# A minibinder against tRNA-guanine(15) transglycosylase

A leucine sits at the heart of this site on tRNA-guanine(15) transglycosylase from TACK group archaea, offering a hydrophobic side chain among largely polar neighbors. The design set against it was a helical minibinder of 63 residues.

Target sequence, possibly one domain of the enzyme: MEKFVKLQQSLDALFGRGTSKFLPKDLDIELSRKTGRIRTVSHKGKLLCTLRINGSLAISINFAQTLLQSKTFKENCIEVNKDAAPFVMEGRSVFCKHVTWCGKNVKVSSDTPVLFENQVIAVGKAILSSKMISDLNLGVAIKVRDSLKSRKEKIVV

Starting binder: DEKELEKAFKEGDEERAKRVLERMARKAKSPYALAIFAYRLDLKYGGKVDYDFARNVIFSVLQ

In silico complex, binder last:
């Protein structure tokens, strides 16, 4: 149970207070053999997130969809236009010109869900901050790690 | 530095907290572990120095 509290605090610190309210119960937590720290978190055989050595979280598409119930969590996301959505679903990068809305908490290197019509269609790493995306209108905004049509997340057995 | 930051949170010393946070952030290769640590300090002491203050300092250094 101490591990559950640590996960809650990491989620709330990185994505906003109250994000952890939507964390499901009955988690399967894998620890790093080297460090004893939480490495992966799953629920009913589905990966929710991995915890990186640097303290960041890599969240899955399904988990991001669940966390969208938090208005604070949405401020870590971006939305894309209709023209870009099919390509992003296939795993292609999000360009600044395709962004129709950017949450105020998006920062360089942050784990950033990509939304279309309130659905998470991909997750990835922000290349630019919220301010830069708004100001530049040019270049790559998000490098996609995983997407609905090219899912790379592992099935936890 | 962690003990000095904790004291600044406990005492509500914003100037010390900012100075220590900036020093710690410059040493860190990423902001995440420091942000989580500051969040826990806010949960423990909750005062004039809080997580919103600390987050802004940390990410201003590392942006």
């Amino acid at each position: 149970m101490e591990k559950f509290v640590k996960l809650q605090q990491s989620l709330d610190a990185l994505f906003g207070r109250g994000t952890s309210k939507f964390l499901p119960k009955d988690l399967d937590i894998e620890l790093s053999r080297k460090t004893g720290r939480i490495r992966t978190v799953s629920h009913k055989g589905k990966l929710l997130c991995t915890l990186r050595i640097n303290g960041s979280l890599a969240i899955s598409i399904n988990f991001a969809q669940t966390l969208l119930q938090s208005k604070t969590f949405k401020e870590n996301c971006i939305e894309v236009n209709k023209d870009a959505a099919p390509f992003v679903m296939e795993g292609r990068s999000v360009f600044c010109k395709h962004v129709t809305w950017c949450g105020k908490n998006v920062k360089v290197s942050s784990d950033t869900p990509v939304l279309f019509e309130n659905q998470v269609i991909a997750v990835g790493k922000a290349i630019l901050s919220s301010k830069m995306i708004s100001d530049l209108n040019l270049g790559v905004a998000i490098k996609v790690r995983d997407s609905l049509k090219s899912r790379k997340e592992k099935i936890v057995v | 530095d962690e003990k000095e930051l904790e004291k600044a949170f406990k005492e509500g010393d914003e100037e010390r907290a900012k100075r220590v946070l900036e020093r710690m952030a410059r040493k860190a290769k990423s902001p995440y572990a420091l942000a989580i640590f500051a969040y826990r300090l806010d949960l423990k002491y909750g005062g004039k120095v809080d997580y919103d203050f600390a987050r802004n300092v940390i990410f201003s250094v590392l942006q």

That leucine, L14, lies on a target helix with Q9, D12 and A13, followed by R17 in a loop. Nearby are N54 in another loop and G55, S56 and S109 in strands. The binder faced this surface mainly with its third and fourth helices.

All structures and outcomes here were computed by a prediction model, and none was measured at the bench. Each candidate carried mutations in the binder and was compared with the working design, the best one up to that point.

## Y32V + F59L

With Y32V + F59L, predicted binding was weaker. In helix 3, binder Y32 had rested against target L14, N54, G55 and S56 and hydrogen bonded to the S109 backbone. In helix 4, binder F59 had leaned on target K107. With both rings replaced by smaller aliphatic groups, the candidate could not be placed reliably.

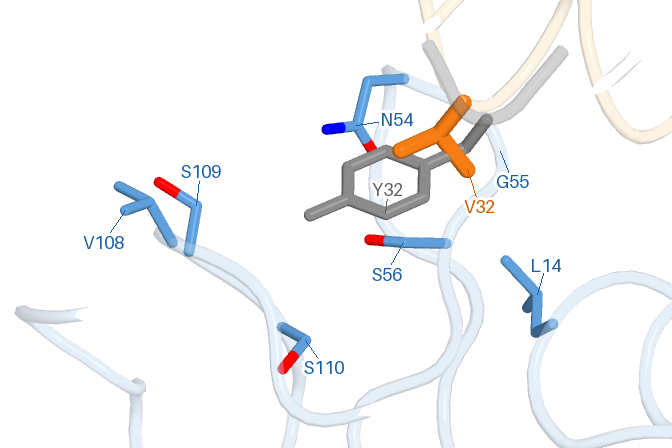
Y32V near target L14, N54, G55, S56 and S109, with the old side chain gray, the new one orange and target residues blue. Here and below, any dashes link polar atoms that lie close in one sampled model; a bond that most other predictions lack is treated as absent in the text.

## R55K

R55K scored above the starting binder and became the working design. Neither arginine nor lysine at this helix 4 position held a consistent contact with the target, so the contacts did not explain the gain.

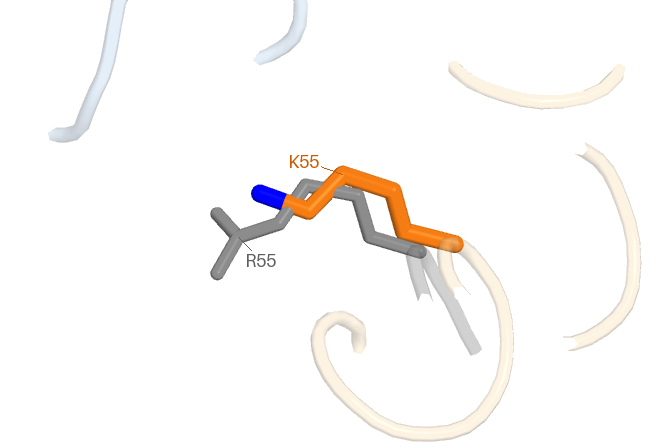
R55K, with no target residue close enough to be drawn.

## R40F + F59M

The predicted effect of R40F + F59M was strongly negative. Binder R40, in helix 3, had lain against target Q9 and hydrogen bonded to it, a bond that phenylalanine cannot make. Methionine also removed the ring beside target K107. No dependable complex emerged, and either mutation could have been responsible.

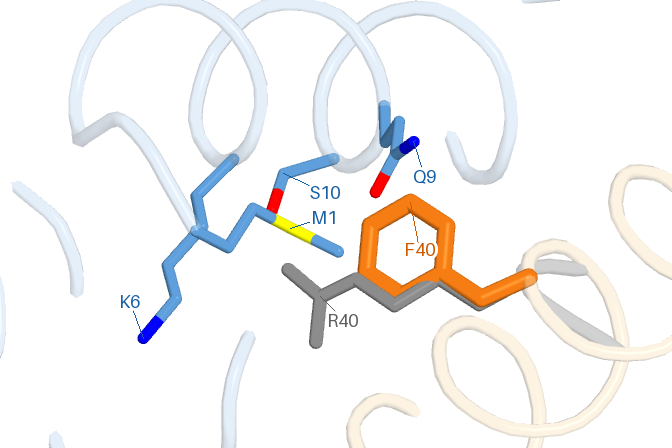
R40F laid onto the earlier pose, near target K6, Q9 and S10.

## Y39E

Y39E was expected to reduce affinity greatly. Binder Y39, in helix 3, had spread across target Q9, D12, A13 and R17. The glutamate version had no trustworthy placement, probably because it gave up that broad surface and brought a negative charge near target D12.

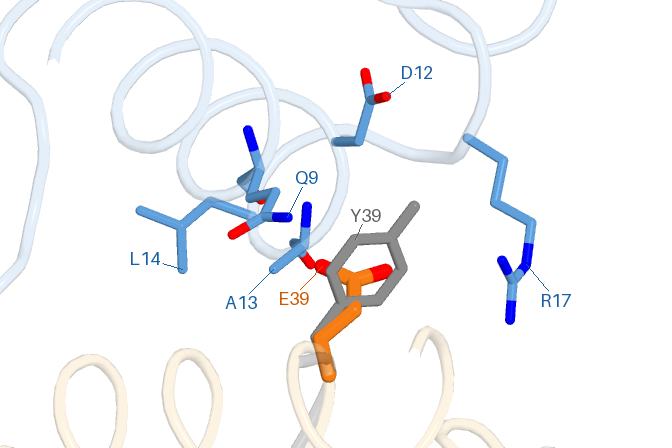
Y39E laid onto the earlier pose, near target Q9, D12, A13 and R17.

## Y32L

Y32L scored far below the working design. Leucine still met target L14 and S56 and lay against S109 and S110, but it left N54 and G55 and could not hydrogen bond to the S109 backbone. Binder A33 also lost its backbone hydrogen bond to target N54. Hydrophobic bulk alone was apparently insufficient here.

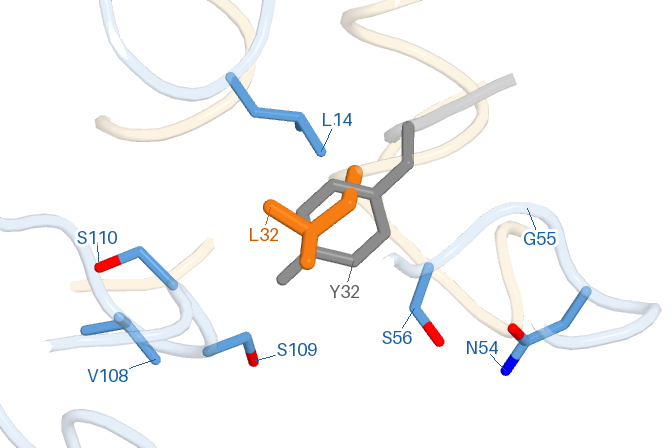
Y32L among target L14, N54, G55, S56, S109 and S110.

## L43Q

L43Q left predicted binding about the same and was not kept. Binder L43, in helix 3, had rested on target Q9, whereas glutamine only grazed target R17. That particular leucine contact seemed dispensable.

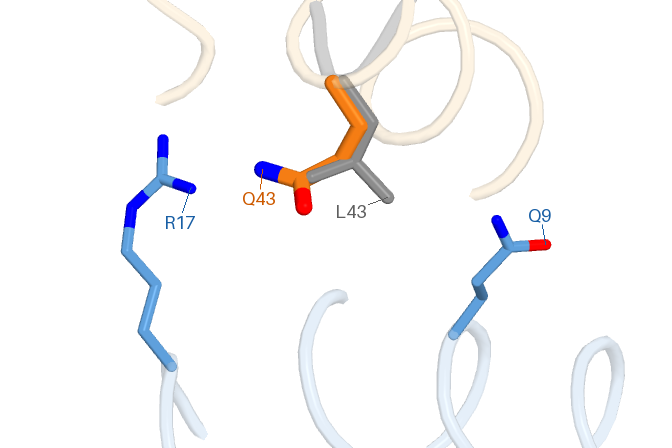
L43Q beside target Q9 and R17.

## Y32N + Y51G

Y32N + Y51G was predicted to diminish binding. Asparagine stayed against target L14, G55 and S56 but lacked the bond to S109. In helix 4, binder Y51 had covered target A13 and hydrogen bonded to its backbone, while glycine merely brushed R17. Both changes shed a ring and a hydrogen bond, so their costs could not be separated.

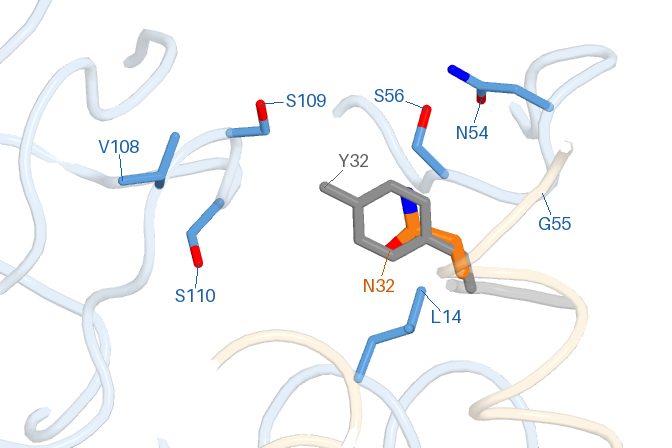
Y32N near target L14, G55, S56 and S109.

## Y32V + L43A

Predicted binding was much weaker for Y32V + L43A, and the binder's position became uncertain. Valine could not supply the tyrosine's hydrogen bond to target S109, and alanine offered little to target Q9. The earlier Y32L result made position 32 a plausible cause, though not an isolated one.

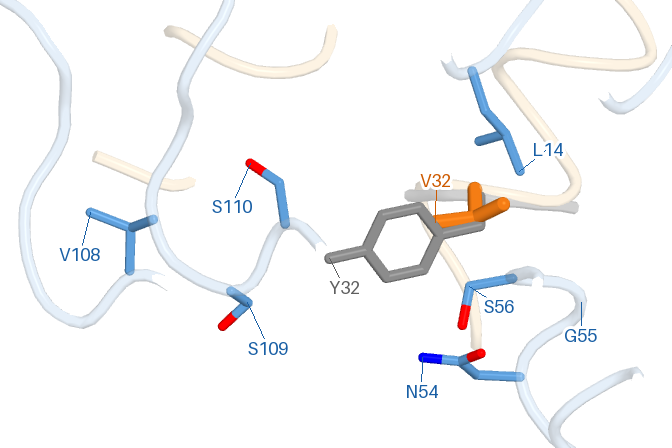
Y32V near target L14, N54, G55, S56 and S109.

## Y39E + L43Y

Y39E + L43Y scored far below the working design, with no reliable arrangement on the target. Y39E alone had behaved similarly. A new tyrosine one helical turn away did not make up for the one removed from target Q9, D12, A13 and R17.

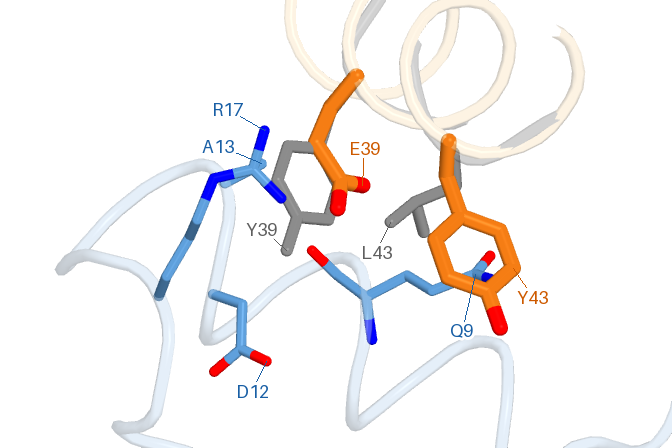
Y39E + L43Y laid onto the earlier pose, near target Q9, D12, A13 and R17.

## S30L + R40Y

For S30L + R40Y, the predicted effect was large and negative. Binder S30, in the loop before helix 3, had touched target N54 and hydrogen bonded to its backbone. Leucine lacks the necessary hydroxyl, and tyrosine is a stiff substitute for the arginine that reached target Q9. The complex was too uncertain to show which mattered more.

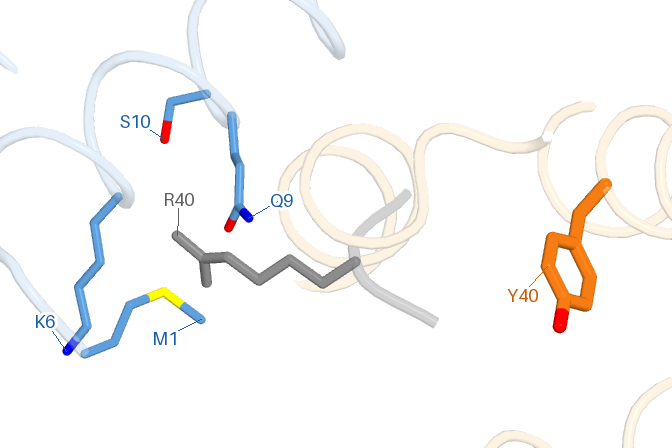
R40Y laid onto the earlier pose, near target K6, Q9 and S10.

## Y32H + A33E

Y32H + A33E was expected to enhance affinity, and both mutations entered the working design. Histidine, a smaller polar ring, kept the hydrogen bond to the target S109 backbone and nestled against L14, G55, S56 and S109. Next door, glutamate traded the backbone bond to target N54 for a salt bridge with target R37 and contact with N54 and G55. Binder N56 also gained a hydrogen bond to target K107. The credit belonged to the pair.

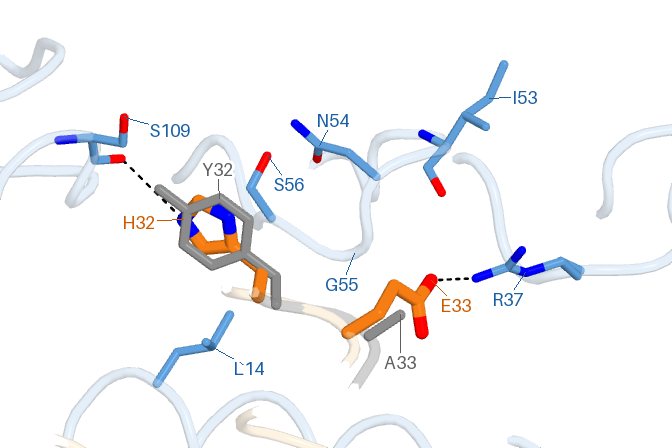
Y32H + A33E among target L14, R37, N54, G55, S56 and S109.

## I36W + Y51F

I36W + Y51F was predicted to diminish binding sharply, and no credible placement was found. Binder I36, in helix 3, had fitted against target S10, L14 and G55, where tryptophan may have been too large. Phenylalanine at 51 lacked the hydroxyl suited to bonding with the target A13 backbone.

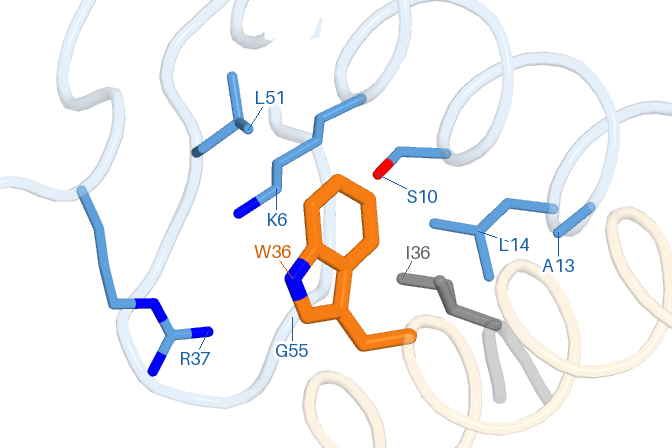
I36W laid onto the earlier pose, near target S10, A13, L14 and G55.

## S30A + K55R

S30A + K55R scored below the working design. By now binder K55 lay against target L14 and hydrogen bonded to the backbones of A13 and L14. Arginine only skimmed that region, perhaps because its broad tip fitted less well than lysine's compact amine. Alanine at 30 still touched target N54, but binder H32 lost its hold on target S109, and binder E33 left N54.

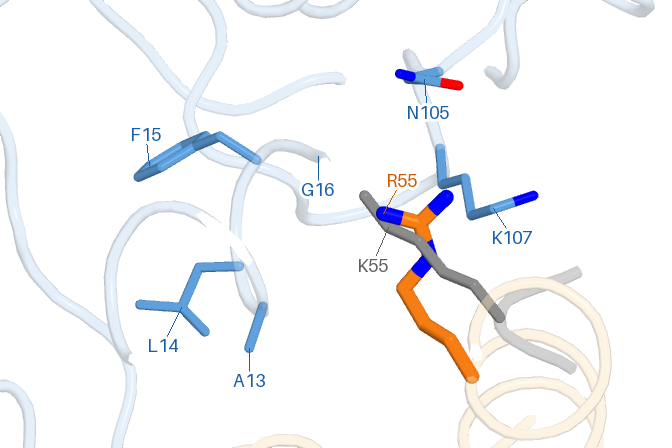
K55R near target A13, L14, G16, N105 and K107.

## H32N + Q63D

Predicted binding became far weaker with H32N + Q63D. Binder H32 had bonded to target S109, while the binder's terminal Q63 had hydrogen bonded to target S129 and rested on M132. Both replacements were shorter and may have fallen short of those partners, although the model was too unsure of the complex to show this.

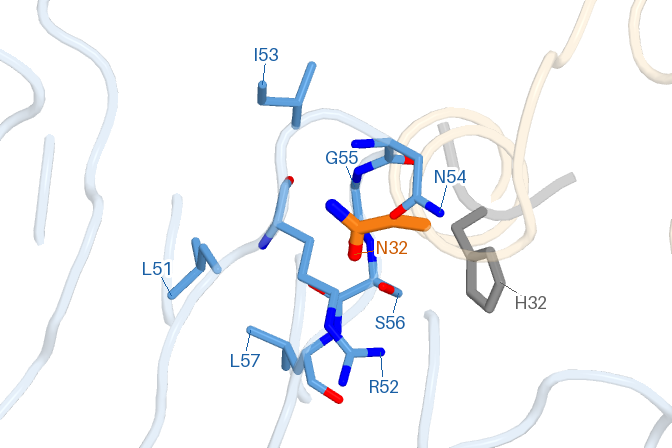
H32N laid onto the earlier pose, near target N54, G55 and S56.

## Y51R + L62V

Y51R + L62V was expected to reduce affinity substantially. Arginine abandoned target A13 and settled against target R17, bringing like charges together in a probably unfavorable pairing. In helix 4, valine lost the faint contact of binder L62 with target V108 and S109. Binder Q63 picked up V108, but binder K55 lost its bond to the A13 backbone.

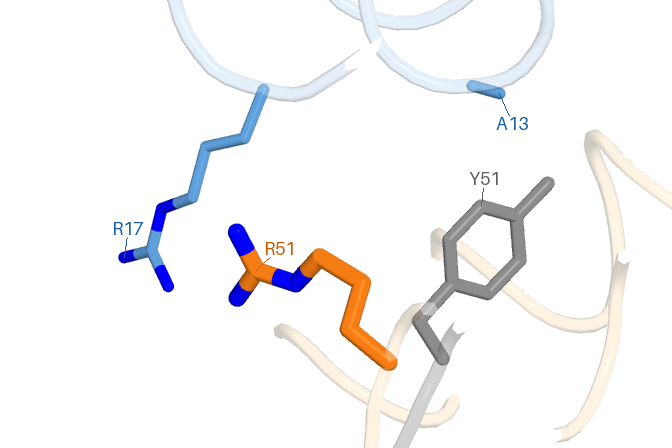
Y51R beside target A13 and R17.

## L43N

L43N scored far below the working design, and the binder that had rested L43 on target Q9 could no longer be placed with confidence. Since glutamine had been tolerated in an earlier design, polarity alone was an unlikely cause. Asparagine's shorter reach or poorer helix propensity may have mattered.

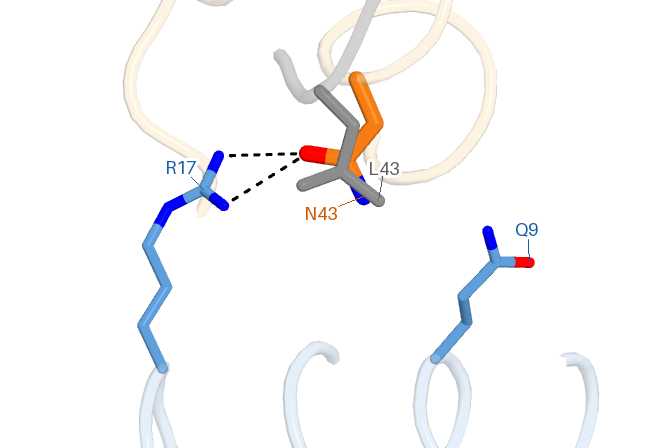
L43N beside target Q9 and R17.

## E33D + Q63E

E33D + Q63E was predicted to boost binding, and the pair was carried forward. Aspartate gave up the salt bridge with target R37 but stayed against N54, restored the backbone bond to it and hydrogen bonded to the G55 backbone. Glutamate, similar in length to glutamine, preserved the contacts with target S129 and M132. Closer backbone bonding may have outweighed the salt bridge, though neither mutation was tested alone.

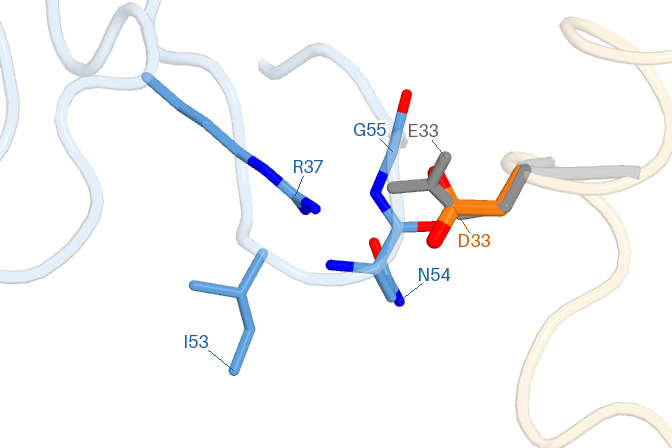
E33D near target R37, N54 and G55.

## R40K

R40K had a strongly negative predicted effect. Lysine kept the charge but only grazed target Q9, losing arginine's hydrogen bond, and binder K55 slipped off target L14. Arginine's reach and bonding geometry appeared to matter beyond its charge.

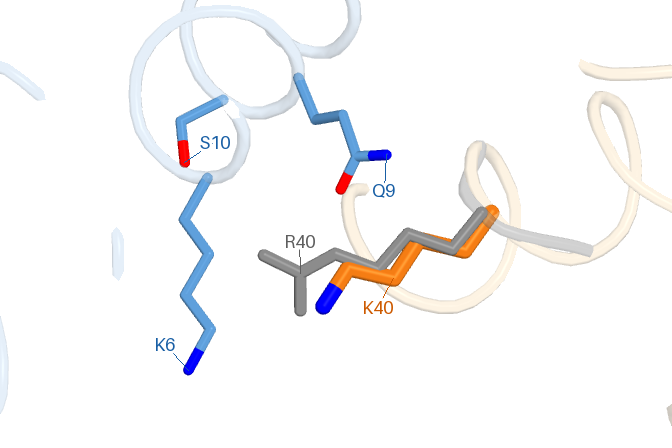
R40K near target K6, Q9 and S10.

## H32Y

With H32Y, predicted binding was weaker. The restored tyrosine still bonded to the target S109 backbone and regained N54, but no longer lay against S109. Elsewhere, binder K55 lost target L14, binder N56 lost its bond to target K107, and binder L62 lost target V108. The larger ring may have held helix 4 slightly away from the target.

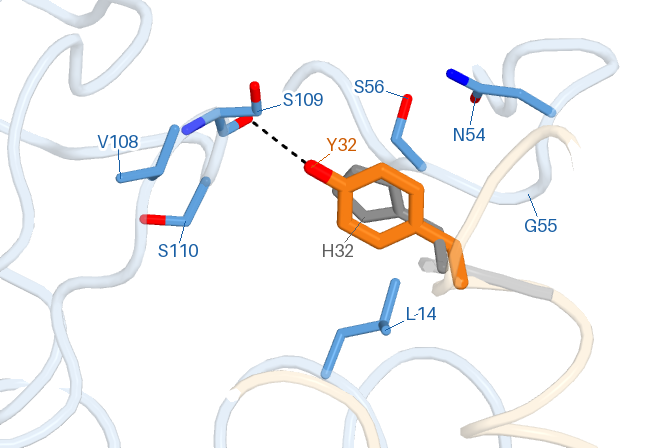
H32Y among target L14, N54, G55, S56 and S109.

## The resulting design

The best design was the one reached with E33D + Q63E, differing from the start by Y32H + A33D + R55K + Q63E. It scored far above the starting binder, and its interface was predicted with confidence.

Final binder: DEKELEKAFKEGDEERAKRVLERMARKAKSPHDLAIFAYRLDLKYGGKVDYDFAKNVIFSVLE

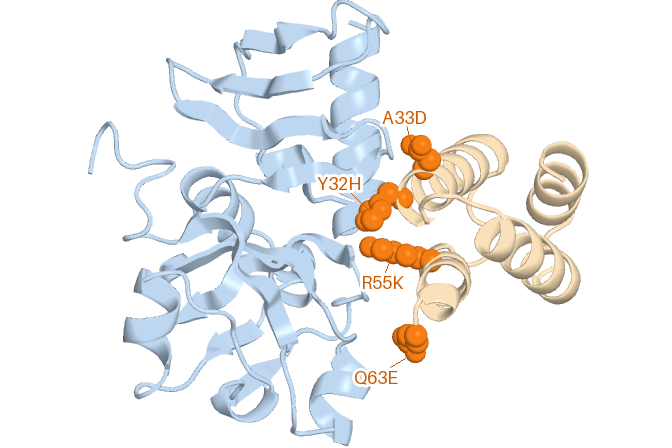
The whole final complex, with the target pale blue, the binder pale orange and side chains that differ from the start as orange spheres.

## What this target wants

The predictions favored a polar ring at binder position 32 that could cover target L14 and hydrogen bond to the S109 backbone, with histidine preferred over tyrosine in the final setting. Along helix 3, they favored Y39 across the target helix and R40 bonded to target Q9. The best design also had D33 against target N54 and G55, a modestly sized I36 on target L14, and D42 paired with target R17, although D42 was never varied.

In helix 4, lysine was favored over arginine at 55. In the final model it joined binder Y51 in bonding to the target backbone around A13 and L14. Binder N56 and F59 met target K107, and E63 reached target S129 and M132. Support for positions 33, 36, 51, 59 and 63 came only from paired mutations.

The predictions argued against aliphatic side chains at 32, glutamate at 39, lysine at 40 and asparagine at 43, and less directly against great bulk at 36 or a positive charge at 51 beside target R17. Overall, they favored side chains sized to lie close to this surface while hydrogen bonding to its exposed backbone.